Scientist: A methionine on a surface helix of the target, a cysteine desulfurase, lies between the two helices of a 64-residue minibinder.

The target sequence is: MEIYLDNAATTPLSDPMKKYLTSILDLWGNPSSLYAKGTESKRIISDARRSVARFIHAVPDHIYFTPSGSACNTWAVRGYDKAHRHTVLYSPIAHKSILQCAEDCQYPHPLKTDCHGFIDLHDLEQRLASCHLPPFVIIDYANSEMGTIQDVERIIALTHSCHGIVYLDCTGSIPSIPIDVQKLNVDMAGFSAHKLGGLKGCGILYKKSFITLPPFIYGSQEQGLVGGTENILGIASAGKAVEAYDYSSIRPCGRDYVYNNIMKHIPDSYLIGAPVETGKRLPHNLYICFRGVDGESLMILLDMYGIQVSTGSACNGRSLSPSPALSAIGINRKDIHSCIRFSFSGRETIKELDYVCATLKQCVADLRGLHVP

The starting binder is: GGGDEEDEEEFRERLRLLLRRYYAVYPILVANAIATGDEAQSRELMRRFWEFFERDLRELYASR

The two are predicted to dock like this:
Amino acid sequence: MEIYLDNAATTPLSDPMKKYLTSILDLWGNPSSLYAKGTESKRIISDARRSVARFIHAVPDHIYFTPSGSACNTWAVRGYDKAHRHTVLYSPIAHKSILQCAEDCQYPHPLKTDCHGFIDLHDLEQRLASCHLPPFVIIDYANSEMGTIQDVERIIALTHSCHGIVYLDCTGSIPSIPIDVQKLNVDMAGFSAHKLGGLKGCGILYKKSFITLPPFIYGSQEQGLVGGTENILGIASAGKAVEAYDYSSIRPCGRDYVYNNIMKHIPDSYLIGAPVETGKRLPHNLYICFRGVDGESLMILLDMYGIQVSTGSACNGRSLSPSPALSAIGINRKDIHSCIRFSFSGRETIKELDYVCATLKQCVADLRGLHVP
Amino acid sequence: GGGDEEDEEEFRERLRLLLRRYYAVYPILVANAIATGDEAQSRELMRRFWEFFERDLRELYASR
């Protein structure tokens, strides 16, 4: 039996999306050109921009297509830092691309979190009140490793009360949490099309009109800010993906089924991130420490039995270094390599979930029996 | 560069961890084969073991 539980990392393209993309493979006209073949390509890009804008309650002129979600993060964080003088306040559990960009800014200060990965709002208030330069707050809406969802509306309101701006990385949240940029009043937001079922190689940046960024890539495309011949297929796929996307069917049933089984039947195991009962956790995310078990060995063994999951190191590449997110929440050093992320699709059957539970219990027991106290 | 010795040390540590992990998995597969007596499952698990091990070893050396 094959059961893919690494959906947070990537998902296969749907059959309708494959059919759509095949139907437009013959588009080769330069969208910047005035002749008829260029006009067709330009219309596809314009339609995608309108669909993406509608999806997040923005106007099309505030939408920028980029090469990736990491490109969005780099452009928003480093671009704003180059153009403005400000204090950068950033989530210590943010995506690696944000952490690397933020640490390279002129005046960076990591925010504090609690042991569940929630940003400490009292710490934020104190840092905002003591900033001598305008604050630039950088957070992920939700952490895709441990599942914790931030109180984004309150963080934005607090930051604006101190005349700061917010960049919101929505890549981890966008599959589960709808974004309304007008209701949130966020200044900039970024996400990847492939998280919504589009092609890889297409990121989306939203920014308010008064936010000035230098060109990320010189050229004429994207209002002169992201140059280069347009990725017509990637952009088209983003537009089609958001048109079909339905948040109303997203349920934590499969996640809760496996979580409850683990807590009942696998001793010396505990949940990482926001408790499931808080409602402040991504609905398809489960991140468990199996004490005394090497997470990479467990991942390998589960894969041999047809179950694909991630470790903390796999979420950050195959690095020898601990997960930055696990380090930031103060996890016990003995446990930091014992964590497995399960990311559900929401389409798993009861038979599949039972197989996961039974196989996981046996694999954990087997690995603990080999010499790990 | 000045990081060549550190790069070689990191490679050896990655190799040691890779070997340790597959060494932990192998006895479990053998014990399963003995306990179940399911010859078809045992052959498939052994095939996957060697396939995964070779793949991971090849990727580690390619990253050197």
């Amino acid at each position: 039996m094959e059961i893919y539980l690494d959906n947070a990392a990537t998902t296969p393209l749907s059959d309708p999306m494959k059919k759509y993309l095949t139907s437009i493979l013959d588009l080769w006209g330069n969208p910047s050109s005035l002749y008829a073949k260029g006009t067709e390509s330009k219309r596809i890009i314009s339609d995608a921009r309108r669909s993406v804008a509608r999806f997040i309650h923005a106007v099309p002129d505030h939408i920028y297509f980029t090469p990736s979600g990491s490109a969005c993060n780099t452009w928003a964080v480093r671009g704003y830092d180059k153009a403005h003088r400000h204090t950068v306040l950033y989530s210590p559990i943010a995506h690696k691309s944000i952490l690397q960009c933020a640490e390279d800014c002129q005046y960076p200060h990591p925010l504090k979190t609690d042991c569940h990965g929630f940003i400490d709002l009292h710490d934020l208030e104190q840092r905002l009140a003591s900033c001598h330069l305008p604050p630039f707050v950088i957070i992920d809406y939700a952490n895709s490793e441990m599942g914790t969802i931030q109180d984004v509306e309150r963080i934005i309101a607090l930051t604006h009360s101190c005349h700061g701006i917010v960049y919101l990385d929505c890549t981890g949240s966008i599959p589960s949490i709808p974004i309304d940029v007008q209701k949130l009043n966020v200044d900039m937001a970024g996400f990847s099309a492939h998280k919504l079922g589009g092609l890889k190689g297409c990121g989306i940046l939203y920014k308010k009109s008064f936010i000035t960024l230098p060109p990320f890539i010189y050229g004429s495309q994207e209002q002169g800010l992201v140059g280069g011949t347009e990725n017509i297929l990637g952009i088209a796929s983003a537009g089609k993906a958001v048109e079909a996307y339905d948040y109303s069917s997203i349920r934590p049933c499969g996640r809760d089924y496996v979580y409850n089984n683990i807590m009942k039947h696998i001793p010396d195991s505990y949940l990482i991130g926001a408790p499931v009962e808080t409602g402040k956790r991504l609905p398809h995310n489960l991140y468990i420490c199996f004490r005394g078990v090497d997470g990479e060995s467990l991942m390998i063994l589960l894969d041999m039995y047809g179950i694909q999951v991630s470790t903390g190191s796999a979420c950050n590449g195959r690095s020898l270094s601990p997960s930055p997110a696990l380090s930031a929440i103060g996890i016990n050093r003995k446990d930091i390599h014992s964590c497995i992320r399960f990311s559900f699709s929401g389409r798993e059957t009861i038979k599949e979930l039972d197989y996961v539970c039974a196989t996981l219990k046996q694999c954990v027991a087997d690995l603990r029996g080999l010499h790990v106290p | 560069g000045g990081g060549d010795e550190e790069d070689e040390e990191e490679f050896r540590e990655r190799l040691r961890l890779l070997l340790r992990r597959y060494y932990a998995v192998y006895p479990i597969l053998v014990a399963n084969a003995i306990a179940t007596g399911d010859e078809a499952q045992s052959r498939e698990l052994m095939r996957r073991f060697w396939e995964f091990f070779e793949r991971d070893l090849r990727e580690l050396y390619a990253s050197r």

What surrounds that methionine?

Colleague: The target's Met304 shares a hydrophobic patch with Ile300, Leu301 and Tyr305, bordered by acidic Asp294 and Asp303. The binder's first helix runs from the target's Leu320 loop across this patch to Leu370, while its second helix covers Met304. All structures and binding outcomes here are computed, not measured.

Scientist: The starting binder is our reference. In the model, do its mutations tyrosine 22 to phenylalanine and alanine 24 to leucine together tighten or loosen the complex?

Colleague: They loosen the modelled complex greatly. In the first helix, Tyr22 rests on the target's Ile300, and Ala24 grazes its Ser297 and Leu370. The mutant cannot be placed reliably. Losing a hydroxyl or adding bulk could be responsible, but the pair cannot tell us which.

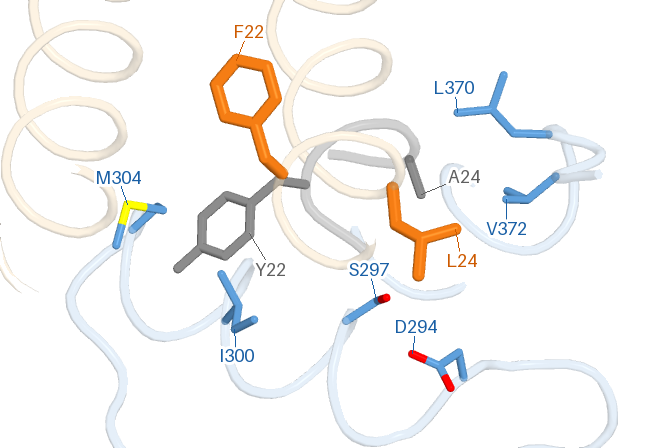
Binder mutations tyrosine 22 to phenylalanine and alanine 24 to leucine, with old side chains gray, new ones orange and target residues, including Ser297, Ile300 and Leu370, blue. Each close-up shows one of several predicted models, with close polar atoms joined by dashes; some don't hold up in repeat predictions, and the text doesn't count them.

Scientist: Does phenylalanine 52 to tyrosine improve complementarity with the target?

Colleague: No, predicted binding is about unchanged. Either ring, projecting from the second helix, lies against the target's Asp303 and Met304, and the added hydroxyl finds no evident partner. The reference keeps Phe52.

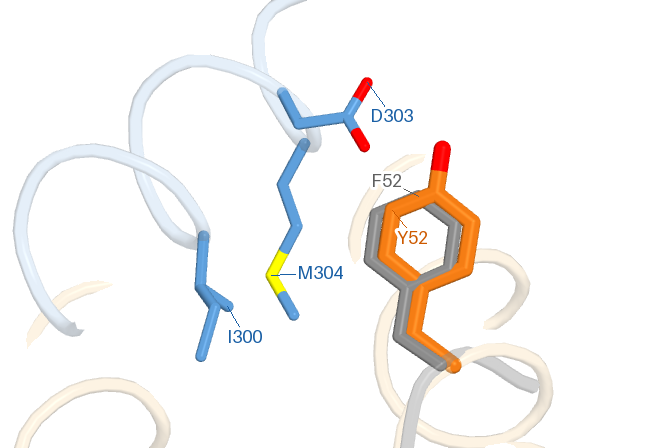
Phenylalanine 52 to tyrosine, beside target Ile300, Asp303 and Met304.

Scientist: How would you rate alanine 24 to phenylalanine?

Colleague: Harmful to predicted binding, most likely. Alanine's light touch on the target's Ser297 and Leu370 gives way to an uncertain binding arrangement. Both mutants with a larger residue here fare poorly, suggesting there is little room.

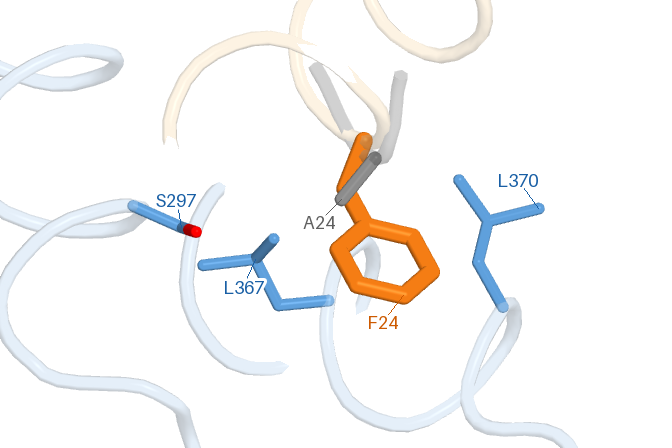
Alanine 24 to phenylalanine, near target Ser297, Leu367 and Leu370.

Scientist: Relative to the reference, would leucine 17 to glutamine raise or lower binding?

Colleague: It is expected to lower it. Leu17, in the first helix, only brushes the target's Leu320, yet with glutamine the model finds no dependable placement. So faint a contact hardly explains that; perhaps the leucine also supports the binder's own fold.

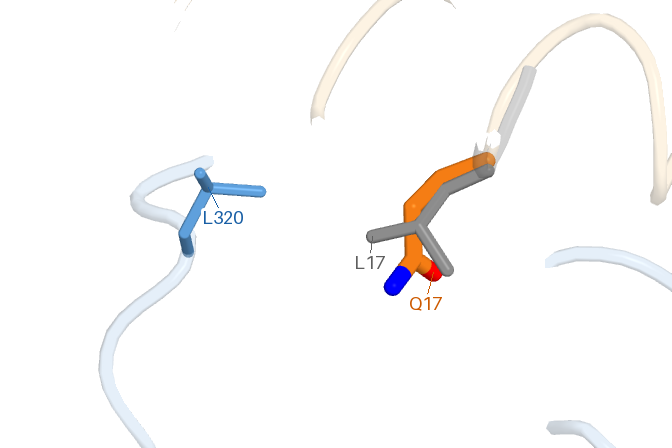
Leucine 17 to glutamine, near target Leu320.

Scientist: Would you expect alanine 35 to arginine to destabilise the complex?

Colleague: No, the complex is predicted to be stabilised. Ala35, late in the first helix, has no lasting contact, whereas arginine is long enough to lie against the target's Gln362. The binder's Asn32 also gains a hydrogen bond to target Tyr305, though its Val25 leaves target Leu301. The added polar contacts may explain the gain, and this mutant becomes the reference.

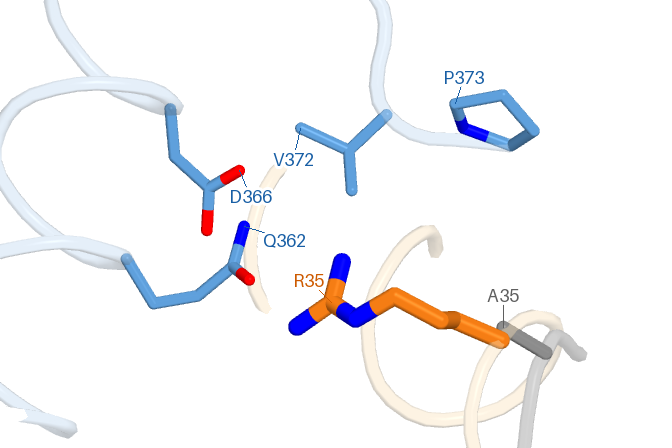
Alanine 35 to arginine, with target Gln362, Asp366, Val372 and Pro373.

Scientist: In the model, does proline 27 to leucine tighten or loosen the complex?

Colleague: It tightens the modelled complex. Pro27 makes no steady contact, while leucine meets the target's Leu370. The binder's Arg20 and Tyr23 now reach target Val372, although its Tyr22, Val25 and Leu29 lose touch with Met304. Leucine offers hydrophobic surface and restores the backbone hydrogen-bond donor that proline lacks, so both packing and helix shape may benefit. Leu27 joins Arg35 in the reference.

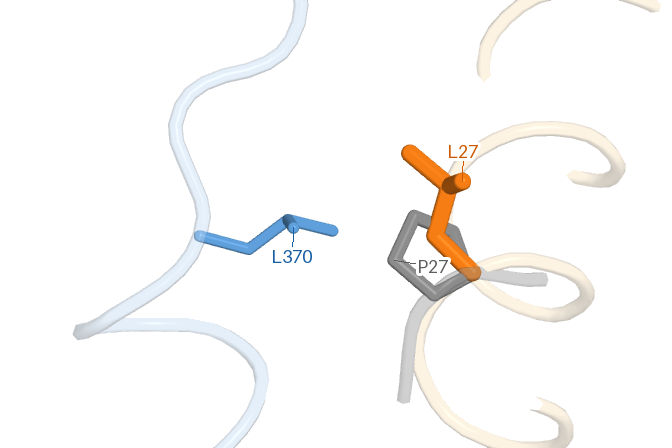
Proline 27 to leucine, beside target Leu370.

Scientist: Does leucine 29 to phenylalanine improve complementarity?

Colleague: No, predicted binding worsens. Leu29, in the first helix, sits against the target's Tyr305, and the ring reaches Leu301 and Met304 as well. Other contacts shift both ways: the binder's Tyr22 and Val25 regain Met304, but Leu45 loses it and Val25 leaves target Ile300. The ring may be displacing its neighbours.

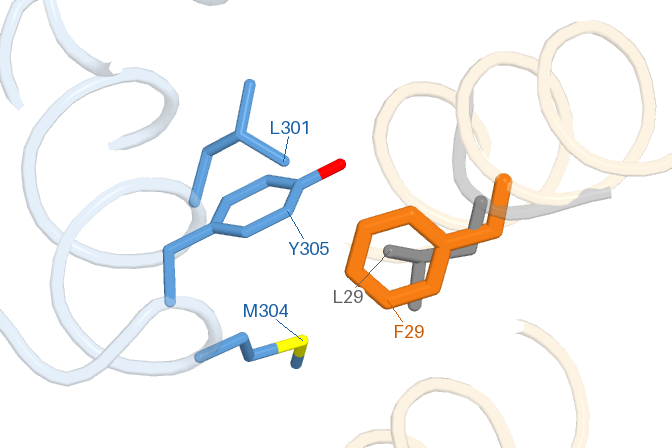
Leucine 29 to phenylalanine, among target Leu301, Met304 and Tyr305.

Scientist: How would you rate arginine 14 to tyrosine?

Colleague: Probably neutral for predicted binding. Early in the first helix, Arg14 hydrogen-bonds to the backbone of the target's Arg318 and leans on Leu320. Tyrosine does both, adds a hydrogen bond to Leu320's backbone and covers more of that loop. However, the binder's Arg48 loses its salt bridge to target Asp303, so gains and losses may cancel. Arg14 stays.

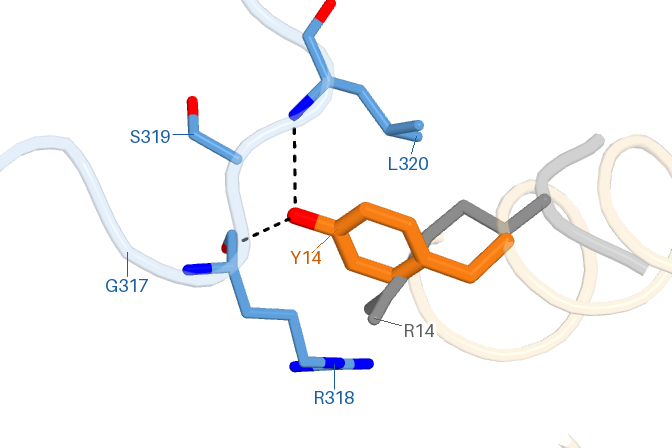
Arginine 14 to tyrosine, along target Arg318, Ser319 and Leu320.

Scientist: Would arginine 20 to tryptophan with tyrosine 23 to valine raise or lower binding?

Colleague: Neither; computed binding stays about level. Both first-helix residues touch the target's Val372, with Arg20 hydrogen-bonding to its backbone. Tryptophan gives up that bond but spans target Asp294 and Val372, while the shorter valine scarcely reaches Val372. This edge seems tolerant, unless the mutations offset each other. Neither is kept.

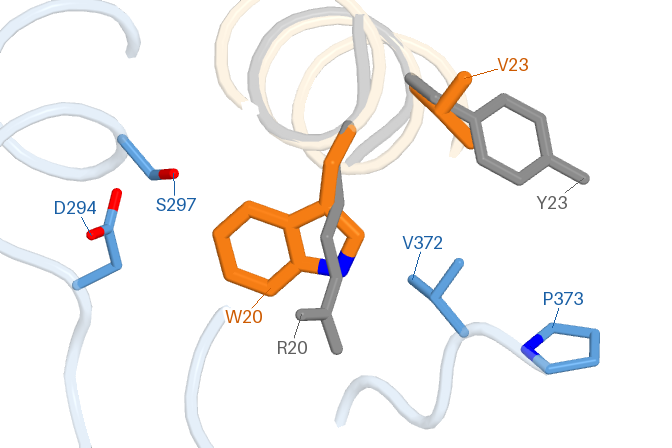
Arginine 20 to tryptophan and tyrosine 23 to valine, near target Asp294 and Val372.

Scientist: Would you expect phenylalanine 49 to tyrosine with phenylalanine 52 to arginine to destabilise the complex?

Colleague: No, the model favors a more stable complex. In the second helix, Tyr49 stays on the target's Met304, as Phe49 does. Arg52 keeps the old ring's contacts with Asp303 and Met304, reaches Ile300 and forms a salt bridge with Asp303. A carbon chain with a positive tip plausibly suits a hydrophobic patch with an acidic rim, though neither mutation can be credited alone. Both enter the reference.

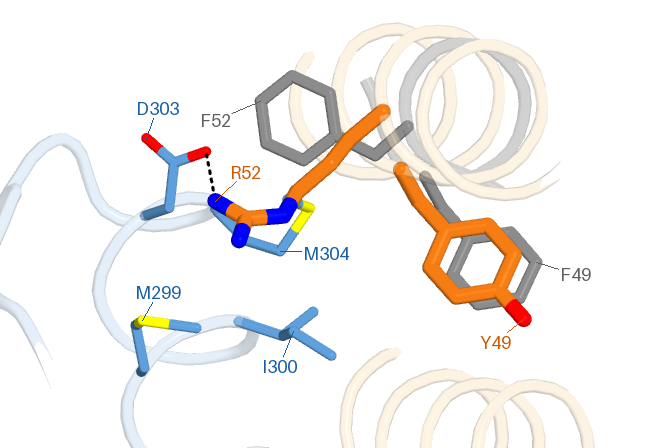
Phenylalanine 49 to tyrosine and phenylalanine 52 to arginine, by target Ile300, Asp303 and Met304.

Scientist: On this reference, does leucine 29 to phenylalanine tighten or loosen the modelled complex?

Colleague: The prediction is a much looser complex. Leucine now touches both Met304 and Tyr305 of the target, and phenylalanine retains only Tyr305. As before, the rigid ring appears to fit less well than the smaller, branched chain.

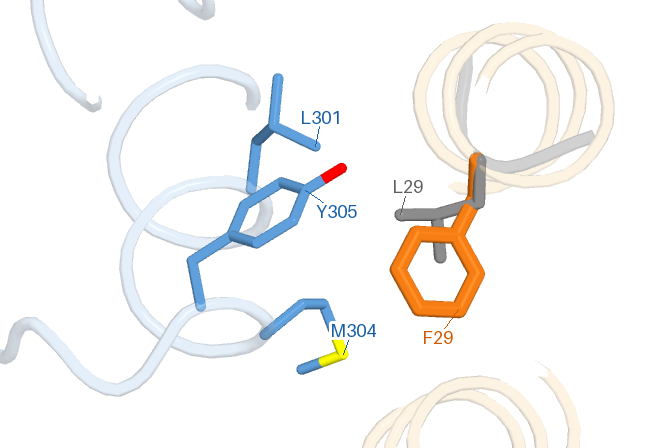
Leucine 29 to phenylalanine, with target Leu301, Met304 and Tyr305.

Scientist: Does valine 25 to leucine improve complementarity?

Colleague: No, computed binding gets worse. Val25 points from the first helix onto the target's Ile300 and Leu301. Leucine keeps both and adds Ser297, but binder Glu13 loses target Leu320, Leu29 loses Tyr305 and Arg48 loses its salt bridge to Asp303. Such scattered losses suggest that a slightly longer side chain changes how the whole binder sits.

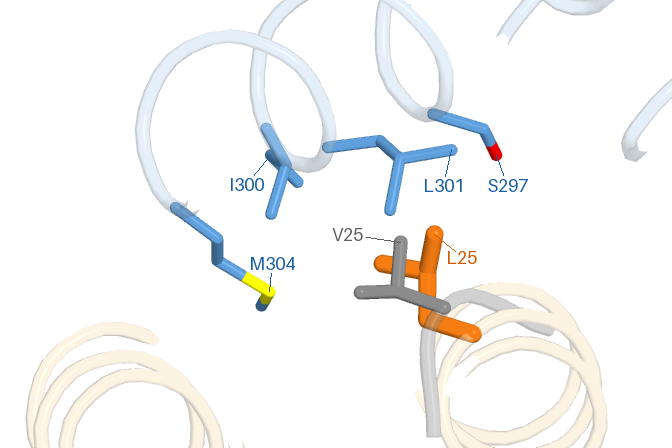
Valine 25 to leucine, facing target Ser297, Ile300 and Leu301.

Scientist: How would you rate leucine 29 to phenylalanine combined with asparagine 32 to lysine?

Colleague: Most likely harmful, according to the model. The ring adds the target's Leu301 to leucine's contacts with Met304 and Tyr305. A helical turn away, lysine merely lies against Tyr305, giving up asparagine's hydrogen bonds to target Tyr305 and Asp366. The binder's Tyr49 also leaves Met304. Phenylalanine is unfavorable without the lysine, so the lysine cannot be blamed on this evidence.

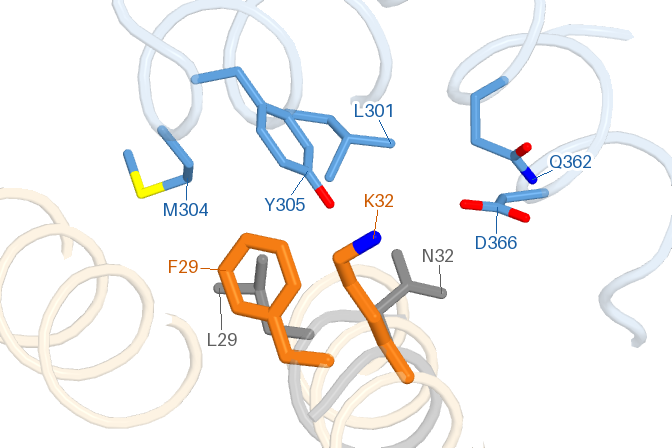
Leucine 29 to phenylalanine and asparagine 32 to lysine, near target Leu301, Met304, Tyr305 and Asp366.

Scientist: Would valine 25 to arginine raise or lower binding against the reference?

Colleague: It is predicted to lower it sharply. Valine nestles against the target's Ile300 and Leu301, whereas the arginine mutant has no trustworthy bound arrangement. A long, charged side chain is probably hard to bury in this snug hydrophobic spot.

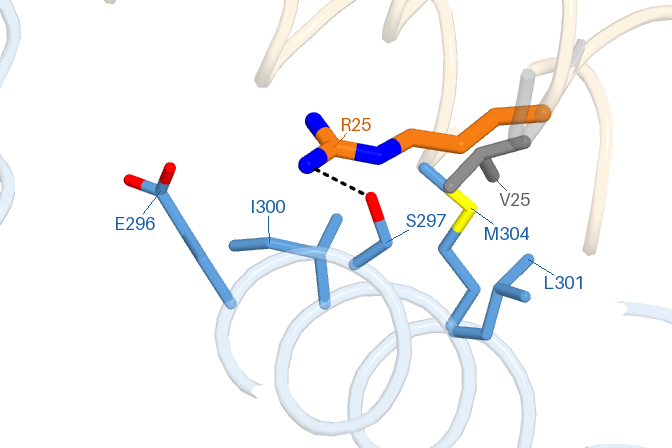
Valine 25 to arginine, by target Ser297, Ile300, Leu301 and Met304.

Scientist: Would you expect arginine 21 to glutamine to destabilise the complex?

Colleague: No, predicted stability stays much the same. In the first helix, Arg21 forms a salt bridge with the target's Asp294 and touches Glu296. Glutamine hydrogen-bonds to Asp294 and still meets Glu296, while binder Asp56 gains a salt bridge to target Arg318. A neutral polar partner seems sufficient here, possibly helped by that new pairing. The reference retains Arg21.

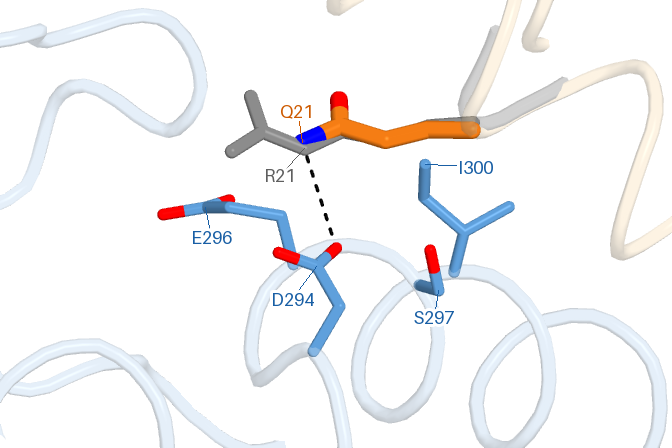
Arginine 21 to glutamine, beside target Asp294 and Glu296.

Scientist: In the model, does asparagine 32 to serine tighten or loosen the complex?

Colleague: Neither; the modelled complex is about as tight. The shorter serine loses asparagine's hydrogen bonds to the target's Tyr305 and Asp366 and only skims Tyr305. Those bonds apparently add little net strength, perhaps because water can replace them. Asn32 remains.

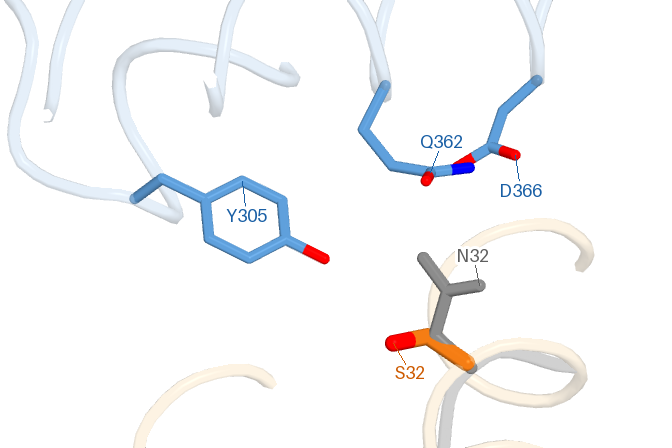
Asparagine 32 to serine, near target Tyr305 and Asp366.

Scientist: Do glutamate 13 to leucine and valine 25 to proline together improve complementarity?

Colleague: No, predicted binding is far worse. Glu13, early in the first helix, touches the target's Leu320, but leucine holds no lasting contact. Proline keeps valine's contacts with Ile300 and Leu301 and adds Ser297, while binder Arg21 loses its salt bridge to target Asp294. Proline may distort the helix, though the mutations' effects cannot be separated.

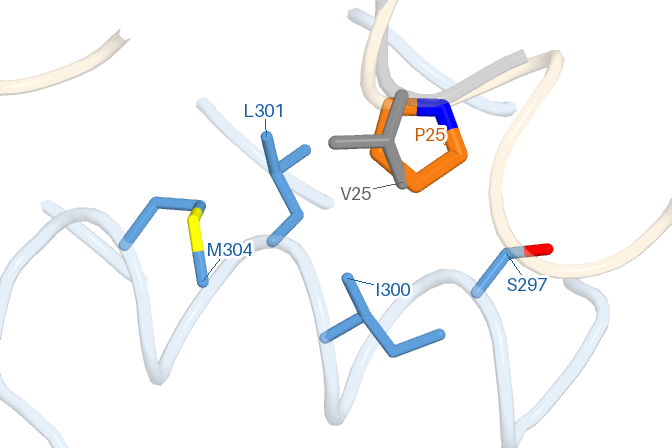
Valine 25 to proline, facing target Ser297, Ile300, Leu301 and Met304.

Scientist: Which design is best overall?

Colleague: The reference carrying Leu27, Arg35, Tyr49 and Arg52. It is predicted to bind far better than the start, with a confidently modelled interface, although Arg35's contact with target Gln362 does not persist there.

Its sequence is: GGGDEEDEEEFRERLRLLLRRYYAVYLILVANAIRTGDEAQSRELMRRYWERFERDLRELYASR

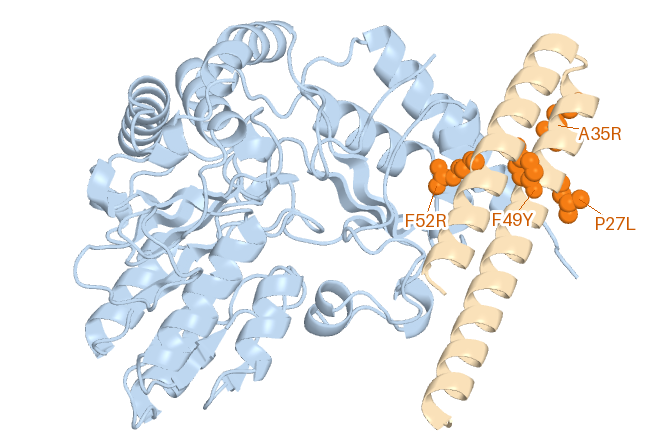
The whole final complex, with the target pale blue, the binder pale orange and side chains that differ from the start as orange spheres.

Scientist: So what does this target want from a binder?

Colleague: The predictions favor closely fitted hydrophobic cover of its central helix. That means compact binder Val25 on target Ile300 and Leu301, Tyr22 on Ile300, and Leu29 and Leu45 on Met304 and Tyr305. Binder Ile28 and a helix-friendly leucine at 27 extend the cover to target Leu370.

Around that core, they favor long, positive side chains: binder Arg48 and Arg52 beside target Asp303, the latter accompanied by Tyr49 on Met304, and Arg35 at the edge. Binder positions 14, 21 and 32 accept the alternative hydrogen-bonding residues tried singly, with little predicted change.

They disfavor bulk at binder position 24, phenylalanine at 29 and glutamine in place of Leu17, along with longer or charged residues at 25 and possibly proline there. At the centre of this site, fit appears to matter more than extra contact.